# Binder design against the Synechococcus molybdopterin synthase sulfur carrier subunit

The target is the sulfur carrier subunit of molybdopterin synthase from Synechococcus.

Target sequence: MTTATVRVLLFGRLREEHGWRERRVELPRPATTAAQLQEALGIHCPGLRWAVNQDFAPPDHLLQPDDELAFLPPITGG

Starting binder sequence: NKEMEKELYKILLRMAKIISKKTGYDEEEVREQLEYTLRVLLRPGNLSKEEIVRQMIKIAGNPYVDYEEAVSQ

All structures and binding effects here are a prediction model's estimates, not measurements.

## Round 1

Changing the binder's glutamate 32 to aspartate, glutamine 33 to asparagine and arginine 39 to glycine gives much weaker computed binding. All lie in helix 2. Asp32 keeps a salt bridge to target Arg15 but loses Arg21, while Asn33 still hydrogen-bonds to the target's Pro73 backbone without packing against that residue. Shorter reach may be responsible, and glycine could destabilize the helix.

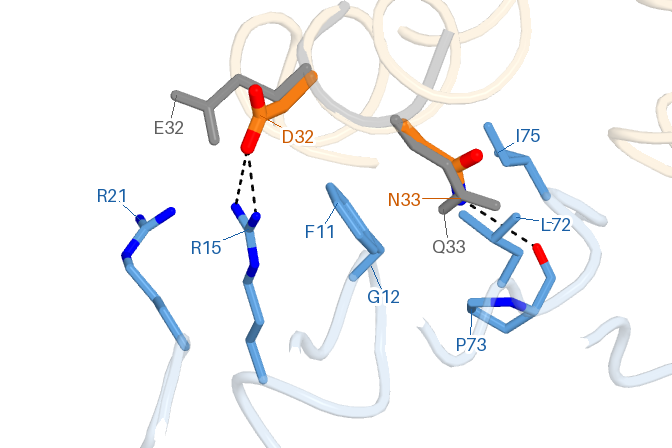
Glutamine 33 to asparagine and glutamate 32 to aspartate near target Phe11, Arg15, Arg21 and Pro73, with old side chains gray, new ones orange and target residues blue. Here and below, any dashes link polar atoms that lie close in one sampled model; the text goes by what most predictions agree on, which may be fewer bonds.

## Round 2

Here arginine 43 to proline, glycine 61 to proline and tyrosine 64 to tryptophan sharply lower predicted binding. Arg43 rests against target Gln54 in the parent sequence, but the variant cannot be placed reliably. Proline may distort helix 2 or the loop at position 61.

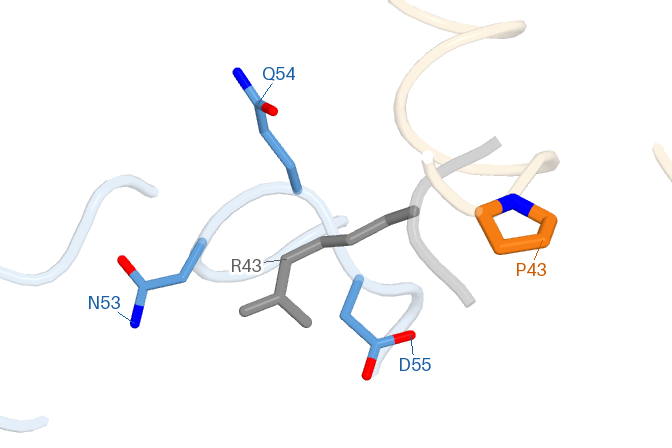
Arginine 43 to proline, with target Asn53, Gln54 and Asp55.

## Round 3

Tyrosine 25 to histidine, glutamate 29 to arginine and glutamate 32 to glutamine are examined. Predicted binding is greatly diminished. The binder's loop residue 25 keeps its hydrogen bond to the target's Thr76 backbone but stops packing on Ile75 and Thr76. The salt bridges to target Arg15 and Arg21 disappear, and Arg29 brings a probably repulsive charge beside Arg15.

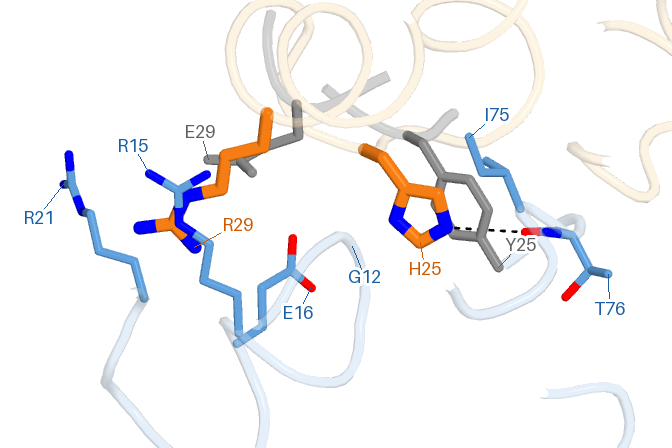
Tyrosine 25 to histidine and glutamate 29 to arginine, with target Arg15, Arg21, Ile75 and Thr76.

## Round 4

Scoring glutamate 29 to aspartate, valine 30 to methionine and arginine 43 to leucine suggests much poorer binding. Asp29 retains the salt bridges, Met30 still meets target Ile75, and Leu43 only grazes target Gln54. With new contacts forming elsewhere, these changes hardly explain so large a drop.

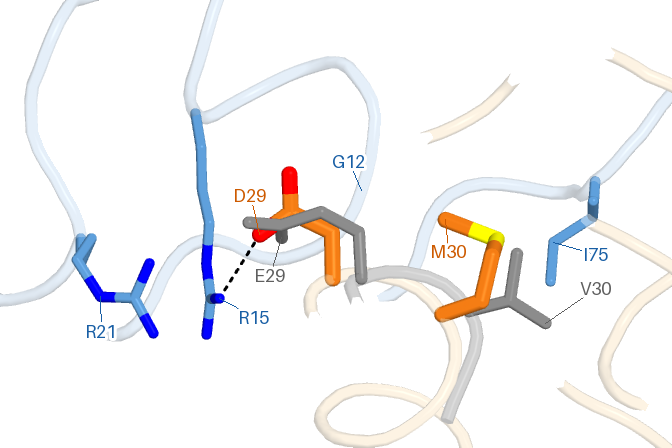
Glutamate 29 to aspartate and valine 30 to methionine, with target Arg15, Arg21 and Ile75.

## Round 5

Isoleucine 19 to leucine and isoleucine 59 to valine are modeled, and appear to enhance binding. Leu19, in helix 1, packs against target Ile75, which isoleucine only brushed. Val59, in helix 3, keeps contact with target Arg49 and Phe56. A closer hydrophobic fit around Ile75 may explain the gain. Both edits enter the parent sequence.

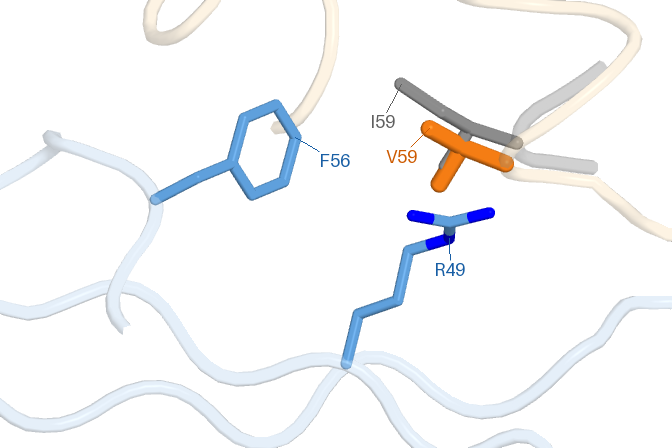
Isoleucine 59 to valine, with target Arg49 and Phe56.

## Round 6

Computed binding is far weaker with tyrosine 25 to histidine, glutamate 29 to proline and glutamine 33 to histidine. His25 and Pro29 make no lasting target contact. His33 packs against target Phe11, Leu72, Pro73 and Ile75 but lacks glutamine's backbone hydrogen bond. The lost polar contacts and a proline within helix 2 could each contribute.

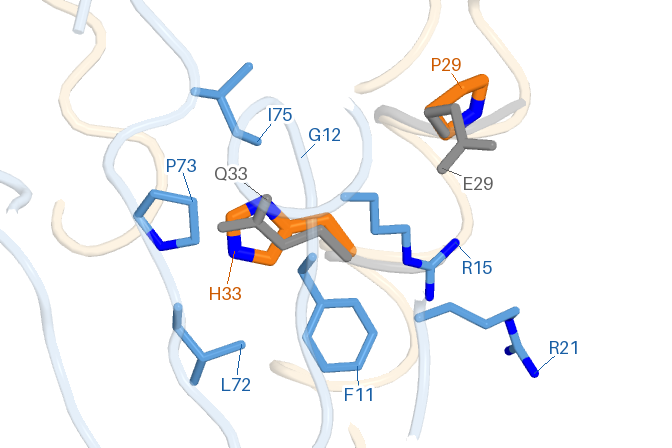
Glutamine 33 to histidine and glutamate 29 to proline, with target Phe11, Arg15, Pro73 and Ile75.

## Round 7

Here leucine 19 to isoleucine and tyrosine 25 to tryptophan lower predicted binding. Ile19 still contacts target Ile75. Trp25 leaves Ile75 and Thr76 for target Gly12, Arg13 and Glu16, giving up the backbone hydrogen bond. The larger ring may fit poorly beside the target's C-terminal tail, though the reversal at 19 could also matter.

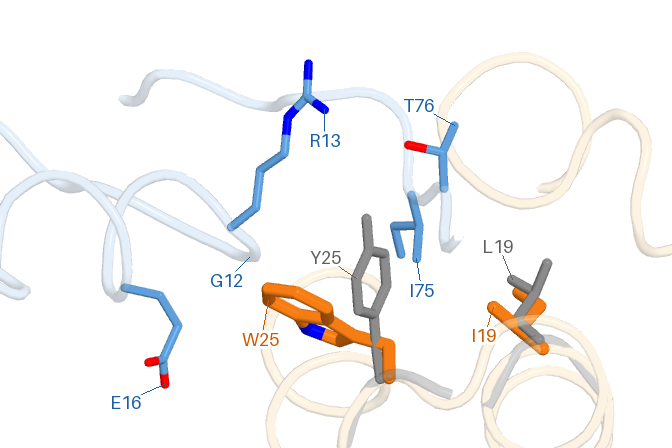
Tyrosine 25 to tryptophan and leucine 19 to isoleucine, with target Arg13, Glu16, Ile75 and Thr76.

## Round 8

Glutamate 32 to serine and glutamine 33 to isoleucine are examined. Predicted binding is severely diminished. Ser32 forms no salt bridge, and binder Glu29 also loses target Arg21. Ile33 preserves the packing, but its side chain cannot hydrogen-bond to target Pro73. Packing alone seems insufficient here.

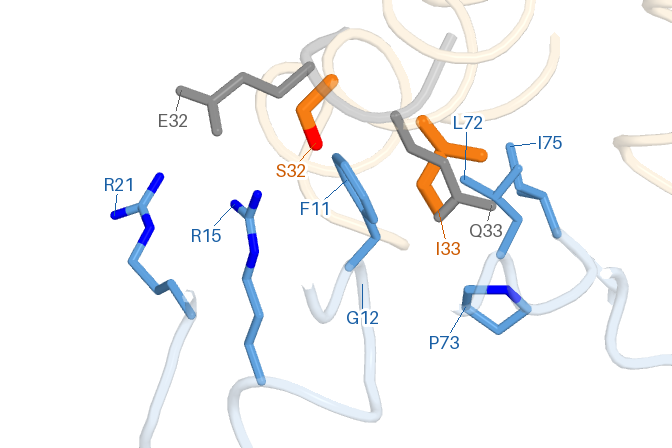
Glutamine 33 to isoleucine and glutamate 32 to serine, with target Phe11, Arg15, Arg21 and Pro73.

## Round 9

Scoring glutamate 29 to threonine and lysine 58 to aspartate suggests essentially unchanged binding. Thr29 trades its salt bridges for contact with target Gly12, while Asp58, in helix 3, turns a like-charge encounter with target Arg49 into a salt bridge. The effects may cancel, or both may be small. Neither edit is kept.

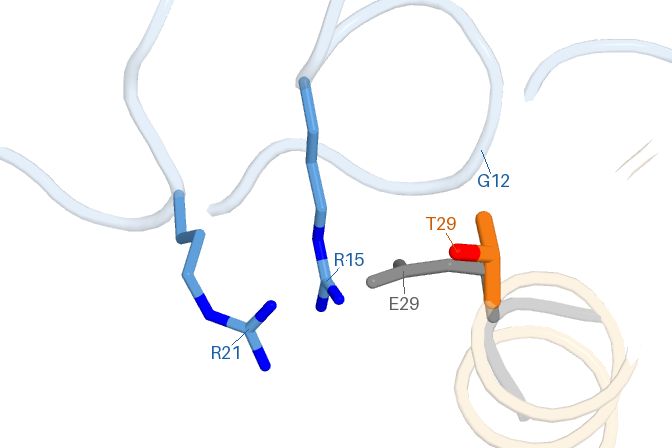
Glutamate 29 to threonine, with target Gly12, Arg15 and Arg21.

## Round 10

Tyrosine 36 to asparagine and arginine 39 to lysine appear in the model to impair binding greatly. The variant has no dependable placement. In the parent sequence, Tyr36 covers target Leu9, Phe11, Ala70 and Leu72, a hydrophobic patch on the strands, whereas Arg39 merely skims target Gln54. Losing the ring is the likelier cause.

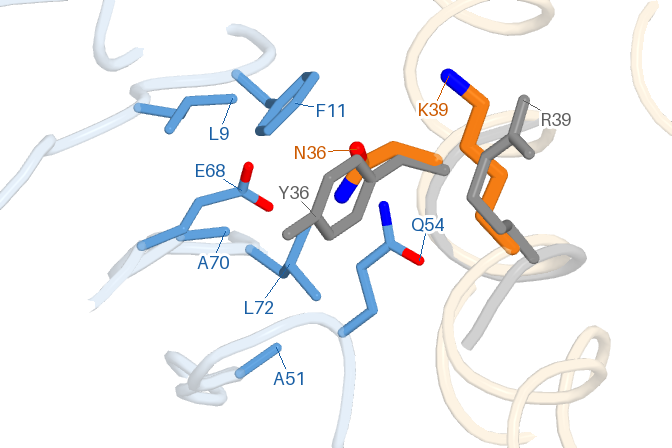
Tyrosine 36 to asparagine and arginine 39 to lysine, with target Leu9, Phe11, Gln54, Ala70 and Leu72.

## Round 11

Tyrosine 25 to arginine and threonine 37 to alanine give much weaker computed binding. Arg25 abandons the target's Ile75 and Thr76 and sits near its like-charged Arg13. Ala37 loses only marginal contacts with target Phe56 and Leu72, so position 25 probably matters more.

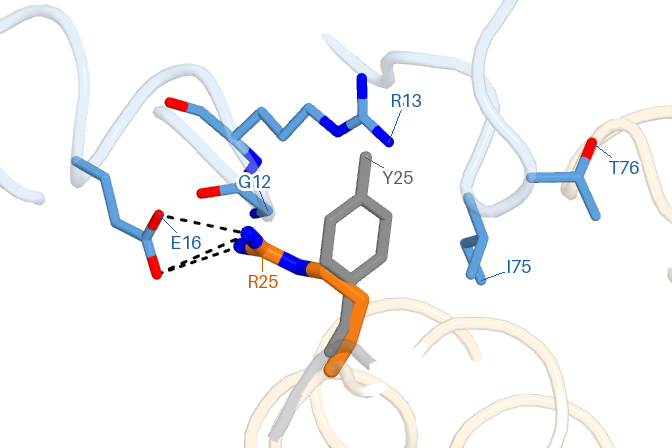
Tyrosine 25 to arginine, with target Arg13, Ile75 and Thr76.

## Round 12

Here arginine 14 to asparagine, tyrosine 36 to phenylalanine and valine 40 to isoleucine raise predicted binding. Phe36 covers the same hydrophobic patch without tyrosine's hydrogen bond to target Glu68, suggesting that the ring is what counts. Ile40 puts more bulk against target Gln54, Asp55 and Phe56, and binder Arg43 gains a hydrogen bond to the Gln54 backbone. Position 14 makes no steady contact. No edit can be credited alone, and all three join the parent sequence.

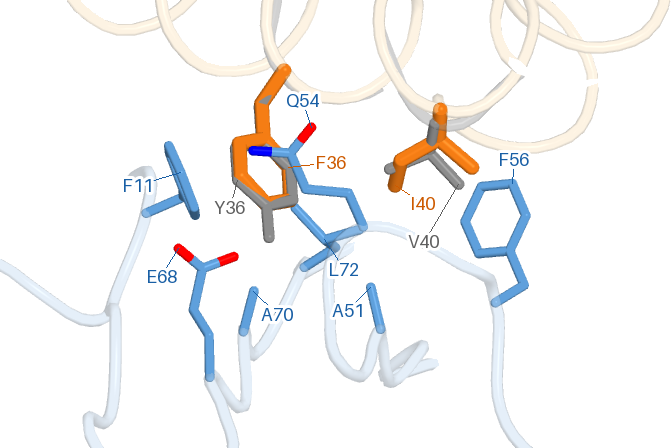
Tyrosine 36 to phenylalanine and valine 40 to isoleucine, with target Phe11, Gln54, Phe56, Glu68 and Leu72.

## Round 13

Glutamate 32 to aspartate, isoleucine 40 to phenylalanine and leucine 41 to methionine are examined. Predicted binding is diminished. Asp32 keeps its salt bridges this time, Phe40 additionally reaches target Ala51, and Met41 loses a faint contact with target Phe56. The contacts offer no clear explanation.

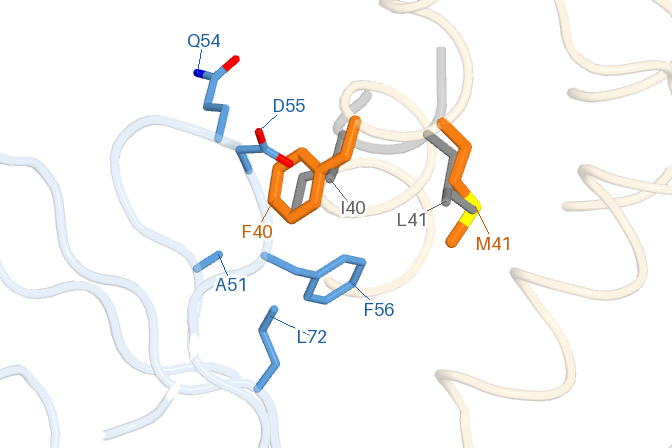
Isoleucine 40 to phenylalanine and leucine 41 to methionine, with target Ala51, Gln54 and Phe56.

## Round 14

Scoring glutamate 5 to isoleucine and lysine 58 to glutamate suggests little change in binding. Position 5, in helix 1, stays clear of the target. Glu58 forms a salt bridge with target Arg49, apparently to little benefit. The parent sequence stands.

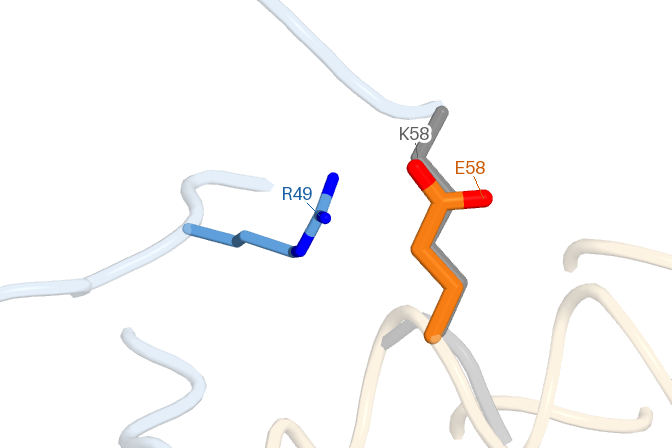
Lysine 58 to glutamate, with target Arg49.

## Round 15

Glutamine 33 to asparagine and arginine 43 to methionine are modeled, and appear to impair binding. Asn33 again keeps its hydrogen bond but loses packing on target Pro73. Met43 contacts target Gln54 without bonding to its backbone. Each parent residue supplies both packing and a hydrogen bond, which may be its advantage.

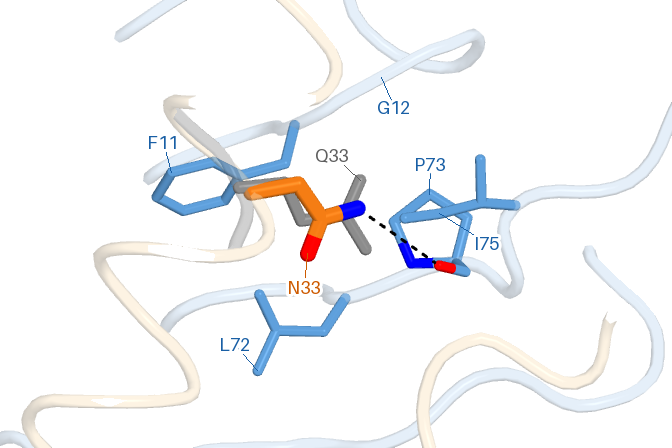
Glutamine 33 to asparagine, with target Phe11, Pro73 and Ile75.

## Round 16

Computed binding is about the same with lysine 21 to glutamate and lysine 58 to glutamate. Binder position 21 has no stable target contact, and Glu58 again pairs with target Arg49. Water may screen this salt bridge, which would fit every result with an acid at 58. Neither edit is retained.

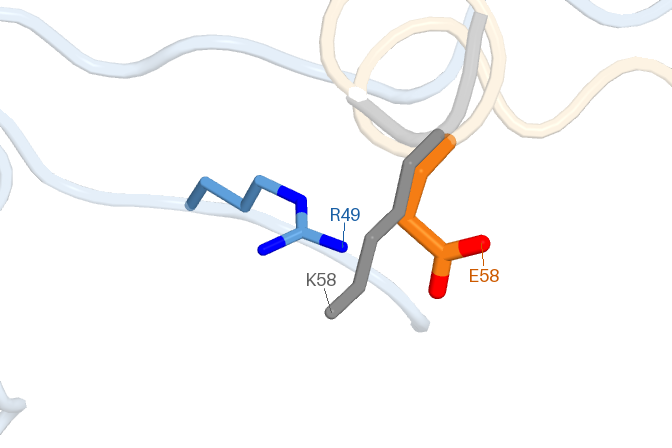
Lysine 58 to glutamate beside target Arg49.

## Round 17

Here leucine 34 to methionine and alanine 60 to lysine steeply lower predicted binding. Ala60, in helix 3, packs on target Ile75 and shares a backbone-to-backbone hydrogen bond with it. Lys60 does neither and only grazes target Gly47. Binder Met34 and Tyr25 also pull away from Ile75. A long, charged side chain probably disrupts this hydrophobic enclosure.

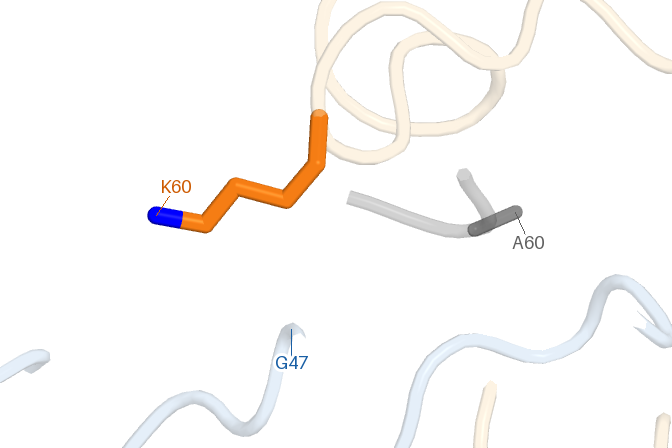
Alanine 60 to lysine near target Gly47, with the old binder overlaid on the new pose.

## Round 18

Valine 30 to isoleucine and alanine 60 to leucine are examined. Predicted binding is diminished. Both positions still pack on target Ile75 and the backbone hydrogen bond survives, but binder Leu34 loses its contact there. The added bulk may crowd the pocket.

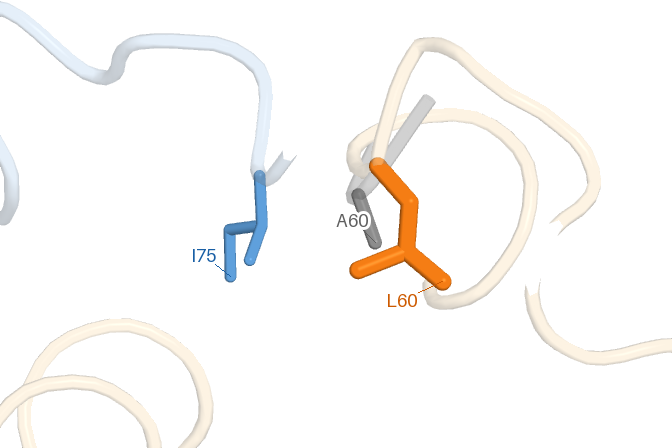
Alanine 60 to leucine, with target Ile75.

## Round 19

Scoring isoleucine 18 to valine and tyrosine 64 to aspartate suggests better binding. Neither position, in helix 1 and a loop respectively, holds a target contact before or after, so the contacts do not account for the gain. Both edits are kept.

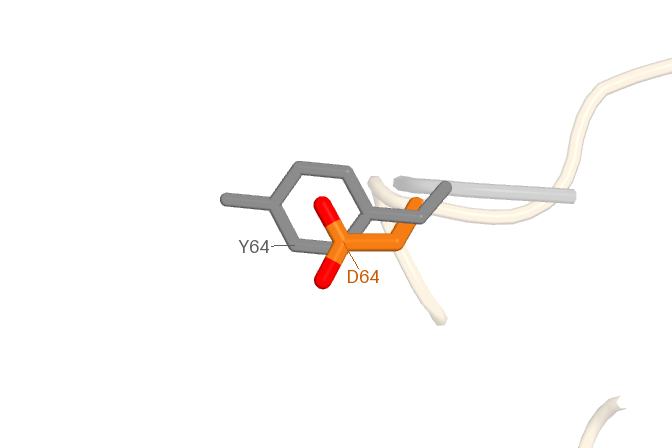
Tyrosine 64 to aspartate, with no target residue close enough to draw.

## What the predictions favor

The best design combines the edits from rounds 5, 12 and 19. Its interface is confidently modeled, and its predicted binding is far better than the starting binder's.

Final binder sequence: NKEMEKELYKILLNMAKVLSKKTGYDEEEVREQLEFTLRILLRPGNLSKEEIVRQMIKVAGNPDVDYEEAVSQ

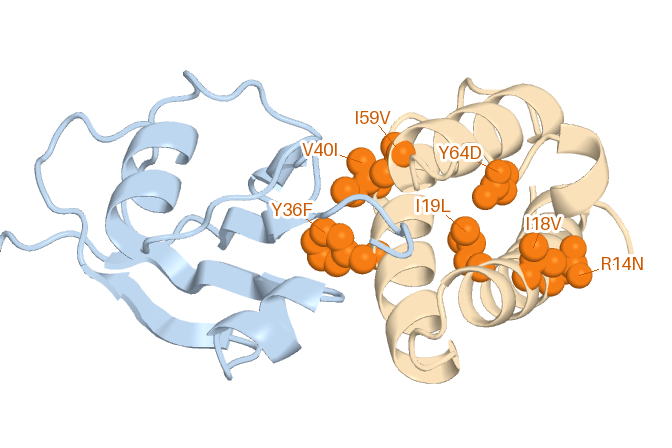
The final complex, with the target pale blue, the binder pale orange and side chains that differ from the start as orange spheres.

Because every round combines edits, preferences at single positions remain inferences. The predictions favor a snug enclosure of target Ile75 by binder Leu19, Thr23, Val30, Leu34 and Ala60, with 30 and 60 kept small. Binder Tyr25, Gln33, Ala60 and Asn62 secure the target's tail through hydrogen bonds to its backbone. Every variant replacing Tyr25 or Gln33 fares worse.

On the target's strands, the predictions favor an aromatic ring at binder position 36, with no need for a hydroxyl. Branched aliphatic residues at 40, 41 and 59 suit target Phe56, and arginine at 43 suits target Gln54. Facing target Arg15 and Arg21, glutamate is favored at binder 32 and appears more dispensable at 29, while an acid at 58 adds little.

The features to avoid, by these predictions, are positive charge at binder positions 25, 29 and 60, extra bulk around target Ile75, a small polar residue at 36, and proline or glycine in helix 2.